# Side-chain replacements in a minibinder against a pyruvate dehydrogenase acetyltransferase

The target is the dihydrolipoyllysine-residue acetyltransferase component of the pyruvate dehydrogenase complex from Gammaproteobacteria.

Target sequence: MLLTSTKTDITELEAFRKQQNEEAAKRKLDVKITPVVFIMKAVAAALEQMPRFNSSLSEDGQRLTLKKYINIGVAVDTPNGLVVPVFKDVNKKGIIELSRELMTISKKARDGKLTAGEMQGGCFTISSIGGLGTTHFAPIVNAPEVAILGVSKSAMEPVWNGKEFVPRLMLPISLSFDHRVIDGADGARFITIINNTLSDIRRLVM

Starting binder sequence: SDEVTVFITVDDDDRFLIIARDDDDVAIATGKKGGLVHVRFRGRDYVFDSSKFKENPFYNLVFFIYDYFFYQ

Co-folded model of the target and the binder:
């Protein structure tokens, strides 16, 4: 297993997310858009560009399954422990649809009502342990998947713009991956795609 | 077909057999590590040079076969 990490400037994303939640409330859409659905879309875009990250490998390394669908597991902390529901066909769904699915699945998870089918079929997993105050999170790959994205707590940081320090909202992200099938250059490229997408979400329409 | 399953076998002499299949098609690749790779797909024969694949050469070859024959 190898790890690569970066900090993503999500200042613009957070402003956009807040504006969209205000618009949704004004239009009475009964939806709350959280940061994780944008992360899901960024991961889906990266998986389309680098299909090897959307594969599963048997323990003995003799069977590799490459998947053409993009299903993303998202860890949810519940009163009964951590569960990882799977969101299907993420690349085919918009932010509003994914936000509604997340609301439904989160309620089912808290109520202990997730079905086995809702936790199967994942291609890639997003995990957040939430803040222990660390700037760094190294998640364990959910075998037989080959990679996992860890998302840590965002914070406002002073960032030098070439002239002065400005406050920017920075999100630490890390990628753990199976080095048998994914080399360090692959990992660096994959996390860079995610970083560029989250720092400029207009890339999702390209 | 939503999946391509790839079976990989390597012997002690670095000779390999790779079988990649979905519901409709199968690619059967044989060769020796760092050498020529012979692939049979849809009744046709292809030859590739695997010497250009550096780190993890077997999985890079597997992904090359996937990209060439199965990915759209």
């Amino acid at each position: 297993m190898l790890l690569t990490s970066t900090k993503t400037d999500i200042t613009e994303l957070e402003a956009f997310r807040k504006q969209q939640n205000e618009e949704a409330a004004k239009r009475k859409l009964d939806v709350k858009i959280t940061p994780v659905v944008f992360i899901m879309k960024a991961v889906a875009a990266a998986l389309e560009q680098m299909p090897r990250f959307n594969s599963s490998l048997s323990e003995d390394g003799q069977r590799l399954t490459l998947k053409k669908y993009i299903n993303i597991g998202v860890a949810v902390d519940t009163p009964n422990g951590l569960v990882v529901p799977v969101f299907k066909d993420v690349n085919k769904k918009g932010i509003i649809e994914l936000s509604r699915e997340l609301m439904t699945i989160s309620k089912k998870a808290r109520d202990g009502k997730l079905t086995a089918g809702e936790m199967q079929g994942g291609c890639f997993t997003i995990s957040s342990i939430g803040g222990l105050g660390t700037t760094h999170f190294a998640p364990i790959v959910n075998a037989p998947e080959v990679a996992i994205l860890g998302v840590s707590k965002s914070a406002m940081e002073p960032v030098w713009n070439g002239k002065e320090f400005v406050p920017r909202l920075m999100l630490p992200i890390s990628l753990s991956f199976d080095h048998r099938v994914i080399d360090g250059a692959d990992g660096a490229r994959f996390i860079t795609i995610i970083n560029n997408t989250l720092s400029d979400i207009r890339r999702l329409v390209m | 077909s939503d999946e391509v399953t790839v079976f990989i076998t390597v012997d002690d002499d670095d000779r390999f057999l790779i079988i990649a299949r979905d519901d409709d098609d199968v690619a059967i690749a044989t060769g020796k590590k760092g050498g020529l790779v012979h692939v049979r797909f849809r009744g046709r024969d292809y030859v590739f040079d695997s010497s250009k694949f550096k780190e993890n050469p077997f999985y890079n070859l597997v992904f090359f076969i996937y990209d060439y024959f199965f990915y759209q």

All structures and binding effects described here are computed, and none is measured.

## Trial 1: I8L

For I8L, the predicted call is no difference. Binder residue 8 lies in the first strand and forms a backbone hydrogen bond with target Q62. Leucine keeps that bond but gives up isoleucine's packing against Q62, while binder N56 gains a hydrogen bond to the backbone of target R180. The starting binder remains the template, the best design so far and the basis of the next trial.

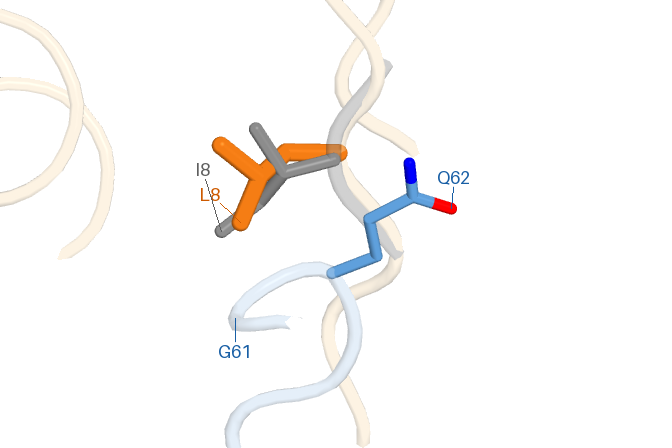
I8L beside target G61 and Q62, with the old side chain in gray, the new one in orange and target residues in blue. Dashes in these pictures mark polar contacts in a single prediction; the discussion ignores those that don't recur across predictions.

## Trial 2: N56L

Once N56L is introduced, predicted binding is neither tighter nor weaker. The binder's loop asparagine hydrogen-bonds to the backbone of target H179, whereas leucine finds no lasting partner. That bond therefore seems dispensable, and the template is unchanged.

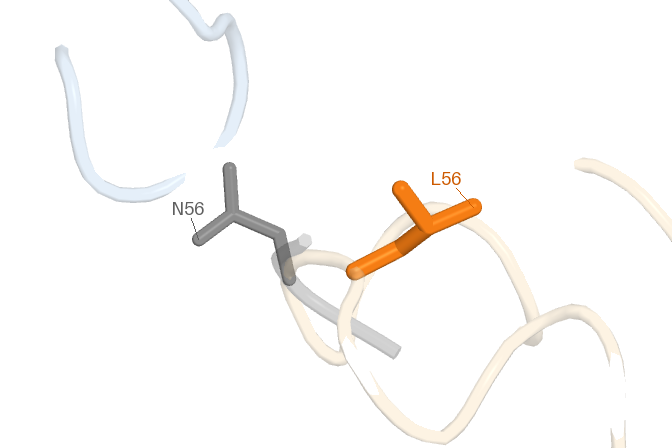
N56L, with the old binder laid onto the new pose and no target residue near enough to draw.

## Trial 3: F70A

Computationally, the binder carrying F70A binds less favorably than the template. The backbone of F70, in the binder's helix, hydrogen-bonds to target K68. With alanine this bond disappears, and neighboring binder Y71 loses its contacts with target E48 and P51. The ring may help position this end of the helix, and F70 stays.

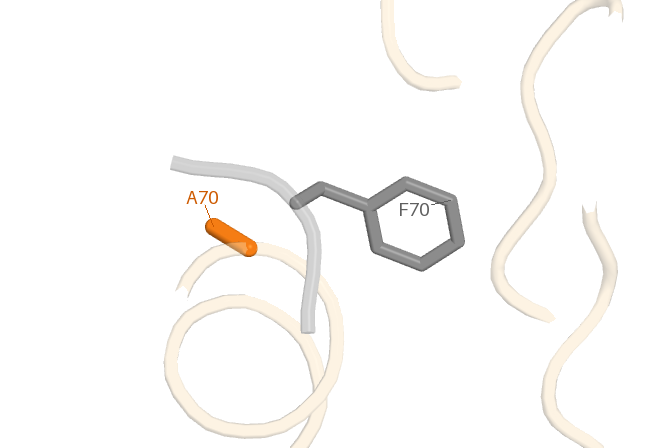
F70A, with no target residue close enough to appear.

## Trial 4: F63E

The prediction for F63E is worse binding. From the binder's helix, F63 rests against target R52, L64, L66 and V181. Glutamate keeps only R52, with which it forms a salt bridge, and binder Y71 again loses its contacts. Neither the bridge nor new contacts elsewhere appear to repay the loss of a ring on a largely nonpolar patch, so F63 is retained.

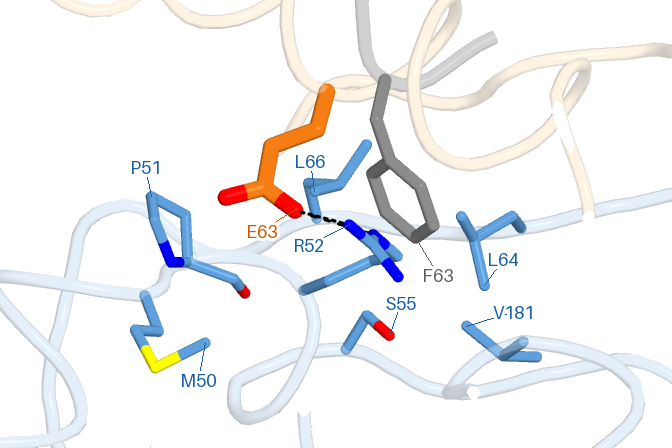
F63E among target M50, P51, R52, S55, L64, L66 and V181.

## Trial 5: V6W and F63A

With V6W and F63A together, the design becomes a far weaker binder in the prediction. In the template, binder V6 pairs its backbone with target L64, which binder F63 also touches. The variant cannot be placed reliably on the target, so its contacts offer no explanation. Removing the ring, crowding the strand or both could be responsible, and neither replacement is kept.

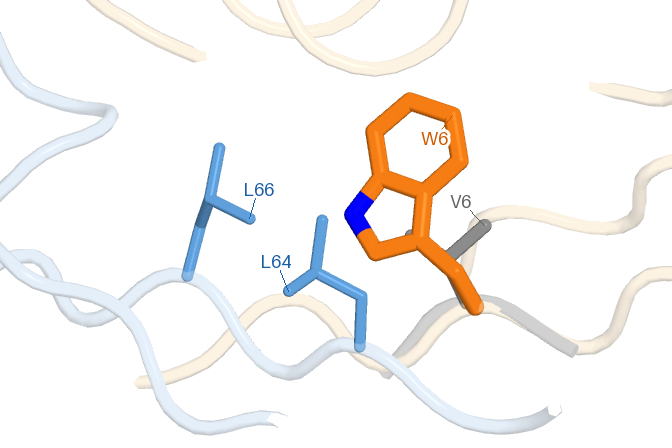
V6W near target L64 and L66.

## Trial 6: Y59H

The binder carrying Y59H compares unfavorably with the template in computed binding. Y59, on the binder's helix, lies against target L57, R180 and V181 and hydrogen-bonds to the backbone of target G61. Histidine touches only target R180 and D183. The smaller, more polar ring probably cannot both cover the nonpolar surface and reach G61, and tyrosine stays.

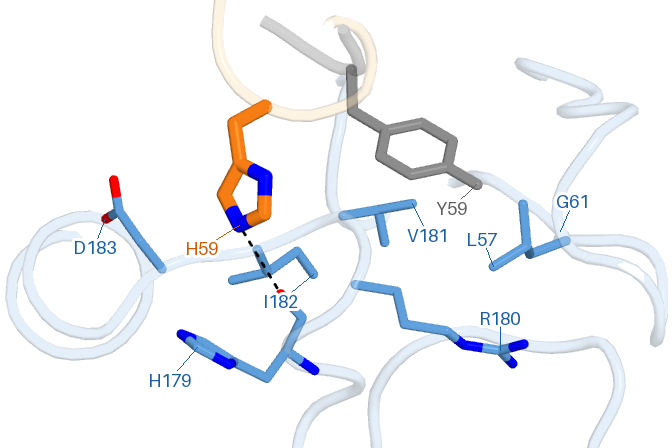
Y59H with target L57, G61 and H179 through D183.

## Trial 7: E3F

For E3F, the predicted call is worse. E3, in the binder's first strand, touches target T65 and Y69 and hydrogen-bonds to the latter. Phenylalanine settles against target T65 and K67 but leaves Y69 altogether. Losing that polar attachment may contribute to the decline, and the template keeps E3.

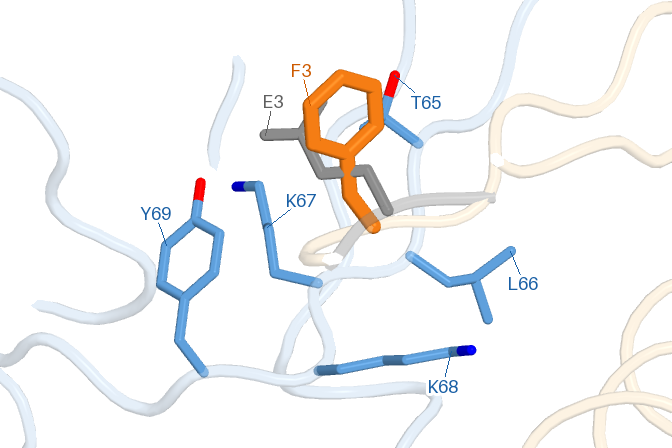
E3F alongside target T65 through Y69.

## Trial 8: F7D

Once F7D is introduced, the design is predicted to bind more tightly. F7, in the same binder strand, only grazes target Q62, whereas aspartate forms a salt bridge with target R63. The gain plausibly comes from exchanging a little-used hydrophobic ring for a complementary charge. This variant becomes the template.

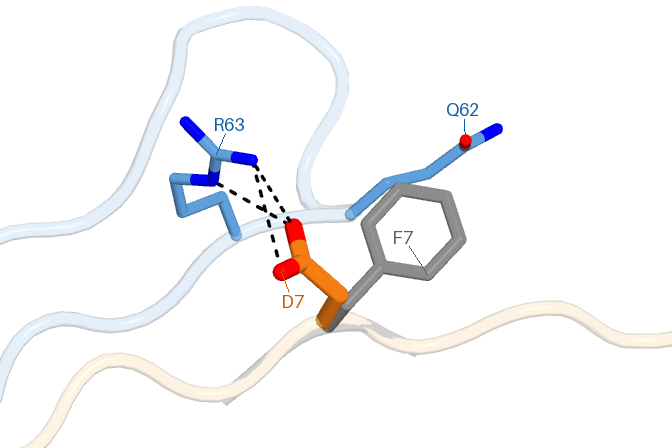
F7D next to target Q62 and R63.

## Trial 9: V62A

Computationally, the binder carrying V62A binds more favorably than the template. Valine at this binder helix position brushes target L64 and L66, and alanine brushes only L64. Meanwhile, binder Y59 gains packing against target G61 and L64. The smaller side chain may let the helix settle more closely, an indirect benefit. A62 joins D7 in the template.

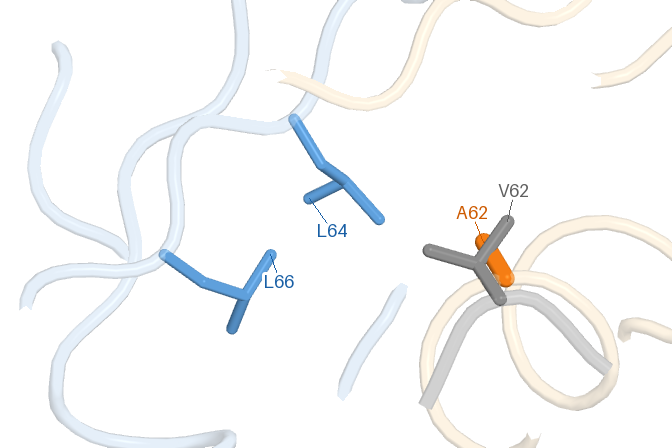
V62A near target L64 and L66.

## Trial 10: E3D

The prediction for E3D is worse binding. Aspartate preserves the charge, the contact with target T65 and the hydrogen bond to target Y69, but it no longer packs against Y69. Binder Y59 also loses its packing on target G61. Together with E3F, this suggests that glutamate's length matters as well as its polarity, and E3 stays.

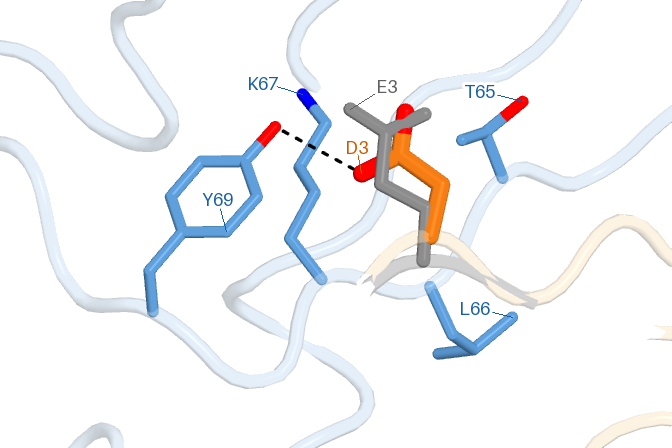
E3D with target T65, L66, K67 and Y69.

## Trial 11: I8H

With I8H in place, the design becomes a weaker binder in the model. Histidine keeps the backbone pairing with target Q62 and adds packing and further hydrogen bonding there. Elsewhere, binder N56 loses contact with target R180, and binder Y59 stops packing against target G61. The contacts do not clearly explain the decline, and I8 is retained.

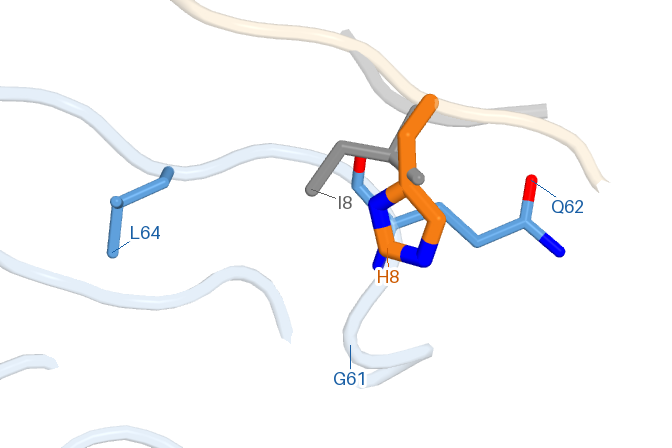
I8H beside target G61, Q62 and L64.

## Trial 12: D22L

The binder carrying D22L is computed to bind comparably to the template. Aspartate and leucine alike only skim target K68 from a binder loop, so the charge here seems to matter little. The template keeps D22.

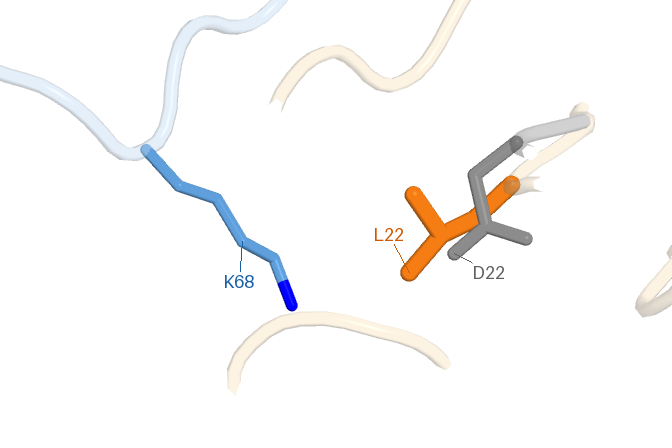
D22L near target K68.

## Trial 13: V6F and Y71R

For V6F with Y71R, the predicted call is better. Binder F6 retains valine's backbone bond to target L64 and adds packing against that leucine. Binder R71, like the tyrosine before it, hydrogen-bonds to the backbone of target E48 and rests on target P51.

Binder E3 and Y66 also gain contact with target K67 and P51, respectively, while binder Y59 gives up its packing on target G61 and L64. Nonpolar contact from F6 is a plausible contributor, but neither replacement is tested alone. Both enter the template.

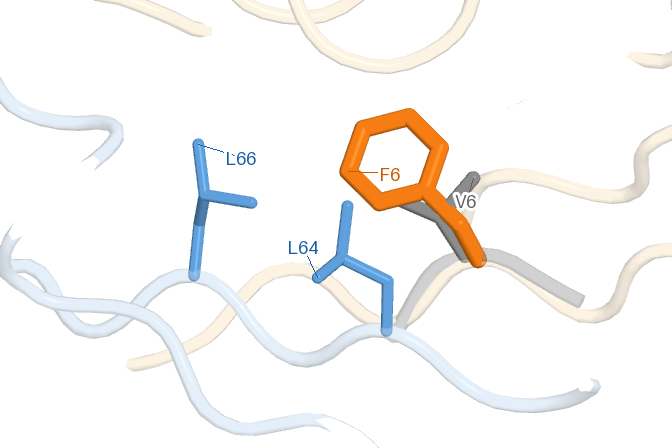
V6F with target L64 and L66.

## Trial 14: D2E and F6W

Once D2E and F6W are introduced, predicted binding weakens. Binder E2 reproduces aspartate's backbone bond to target K68 and its packing on target Y69. Binder W6 keeps the contacts with target L64 and also reaches L66, yet binder Y66 leaves target P51, and binder F70 and R71 lose their hydrogen bonds to the target. The bulkier ring may displace the end of the helix, although the two replacements cannot be separated. Neither is carried forward.

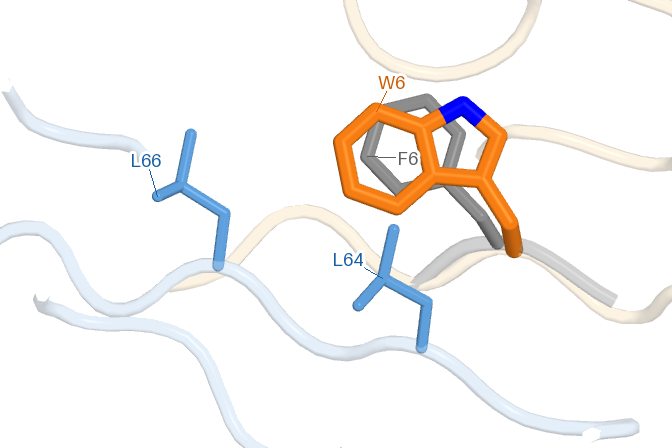
F6W beside target L64 and L66.

## Trial 15: Y59W and Y66Q

Computationally, the binder carrying Y59W and Y66Q binds far less favorably than the template. Binder W59 spreads over target L57, Q62, R63, L64 and V181, but lacks tyrosine's hydrogen bond to target G61 and its contact with R180. Binder Q66 still touches target L66 but not P51. Losing the hydroxyl at one position, the aromatic surface at the other, or both may account for the large decline. Both tyrosines stay.

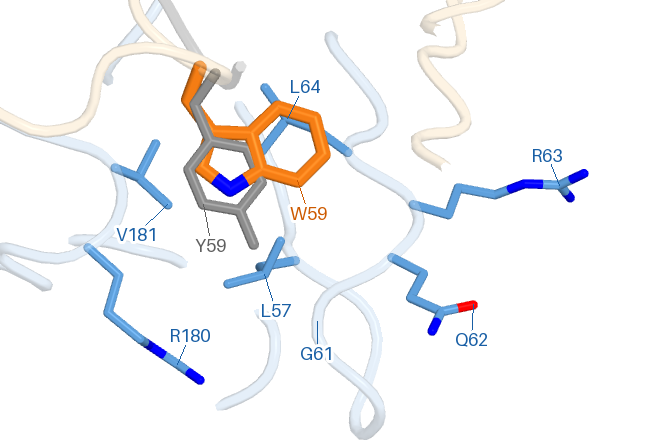
Y59W among target L57, G61 through L64, R180 and V181.

## Trial 16: F63E and R71H

The prediction for F63E with R71H is worse binding. Binder E63 forms a salt bridge with target R52, hydrogen-bonds to its backbone and touches P51, but again abandons target L64, L66 and V181. Binder H71 scarcely reaches target E48 and loses arginine's contacts. The result agrees with F63E alone and leaves histidine's share uncertain. The template is unchanged.

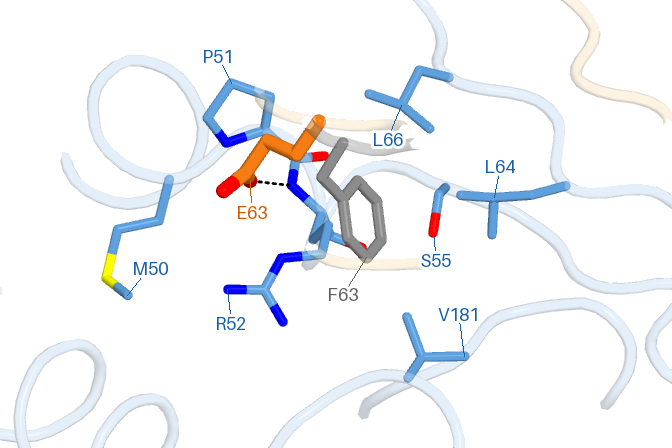
F63E with target M50, P51, R52, S55, L64, L66 and V181.

## Trial 17: D2S

With D2S, the design is predicted to bind neither more tightly nor more weakly. Serine in this binder loop keeps both the backbone bond to target K68 and the packing on target Y69. The negative charge appears unnecessary, and the template stays as it is.

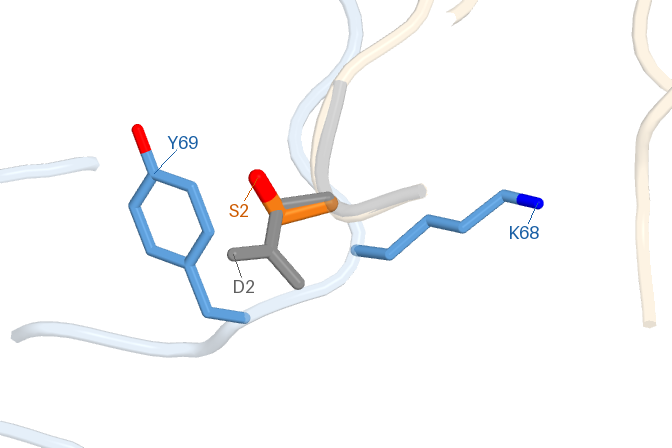
D2S beside target K68 and Y69.

## The final design and the target's preferences

The best design overall carries V6F, F7D, V62A and Y71R. It is predicted to bind far better than the starting binder, and its interface is modeled with confidence.

Final binder sequence: SDEVTFDITVDDDDRFLIIARDDDDVAIATGKKGGLVHVRFRGRDYVFDSSKFKENPFYNLAFFIYDYFFRQ

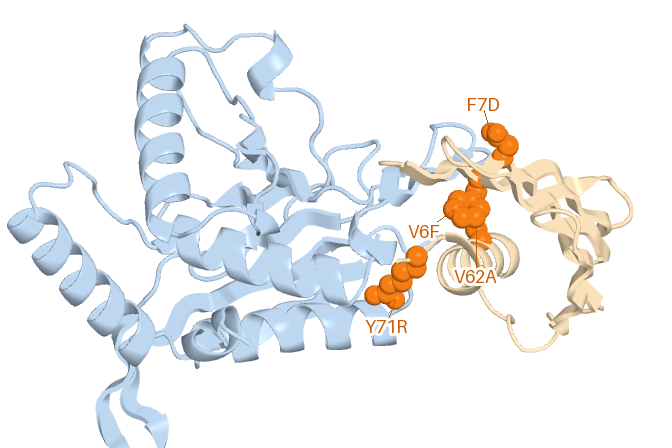
The final complex, with the target in pale blue, the binder in pale orange and side chains that differ from the start as orange spheres.

The predictions favor a binder that pairs a strand with the target and lays a helix beside it. Binder residues 2, 4, 6 and 8 form backbone bonds with target K68, L66, L64 and Q62, respectively. Between them, glutamate at binder position 3 has the reach to lie along target Y69, and aspartate at position 7 complements target R63. Phenylalanine at position 6 covers target L64 and is favored in combination with arginine at binder position 71.

On the binder's helix, the predictions favor aromatic side chains around a small residue at position 62. F63 covers target L64, L66 and V181, and Y59 combines packing with a hydrogen bond to target G61. Binder Y66 rests on target P51 and L66, while binder F70 appears to steady the helix end.

The replacements tried singly at binder positions 2, 22 and 56 make little predicted difference. The predictions disfavor glutamate at 63, histidine at 8 or 59, alanine at 70, and aspartate or phenylalanine at 3. Tryptophan at 6 or 59 also warrants caution, although it is tested only alongside other replacements.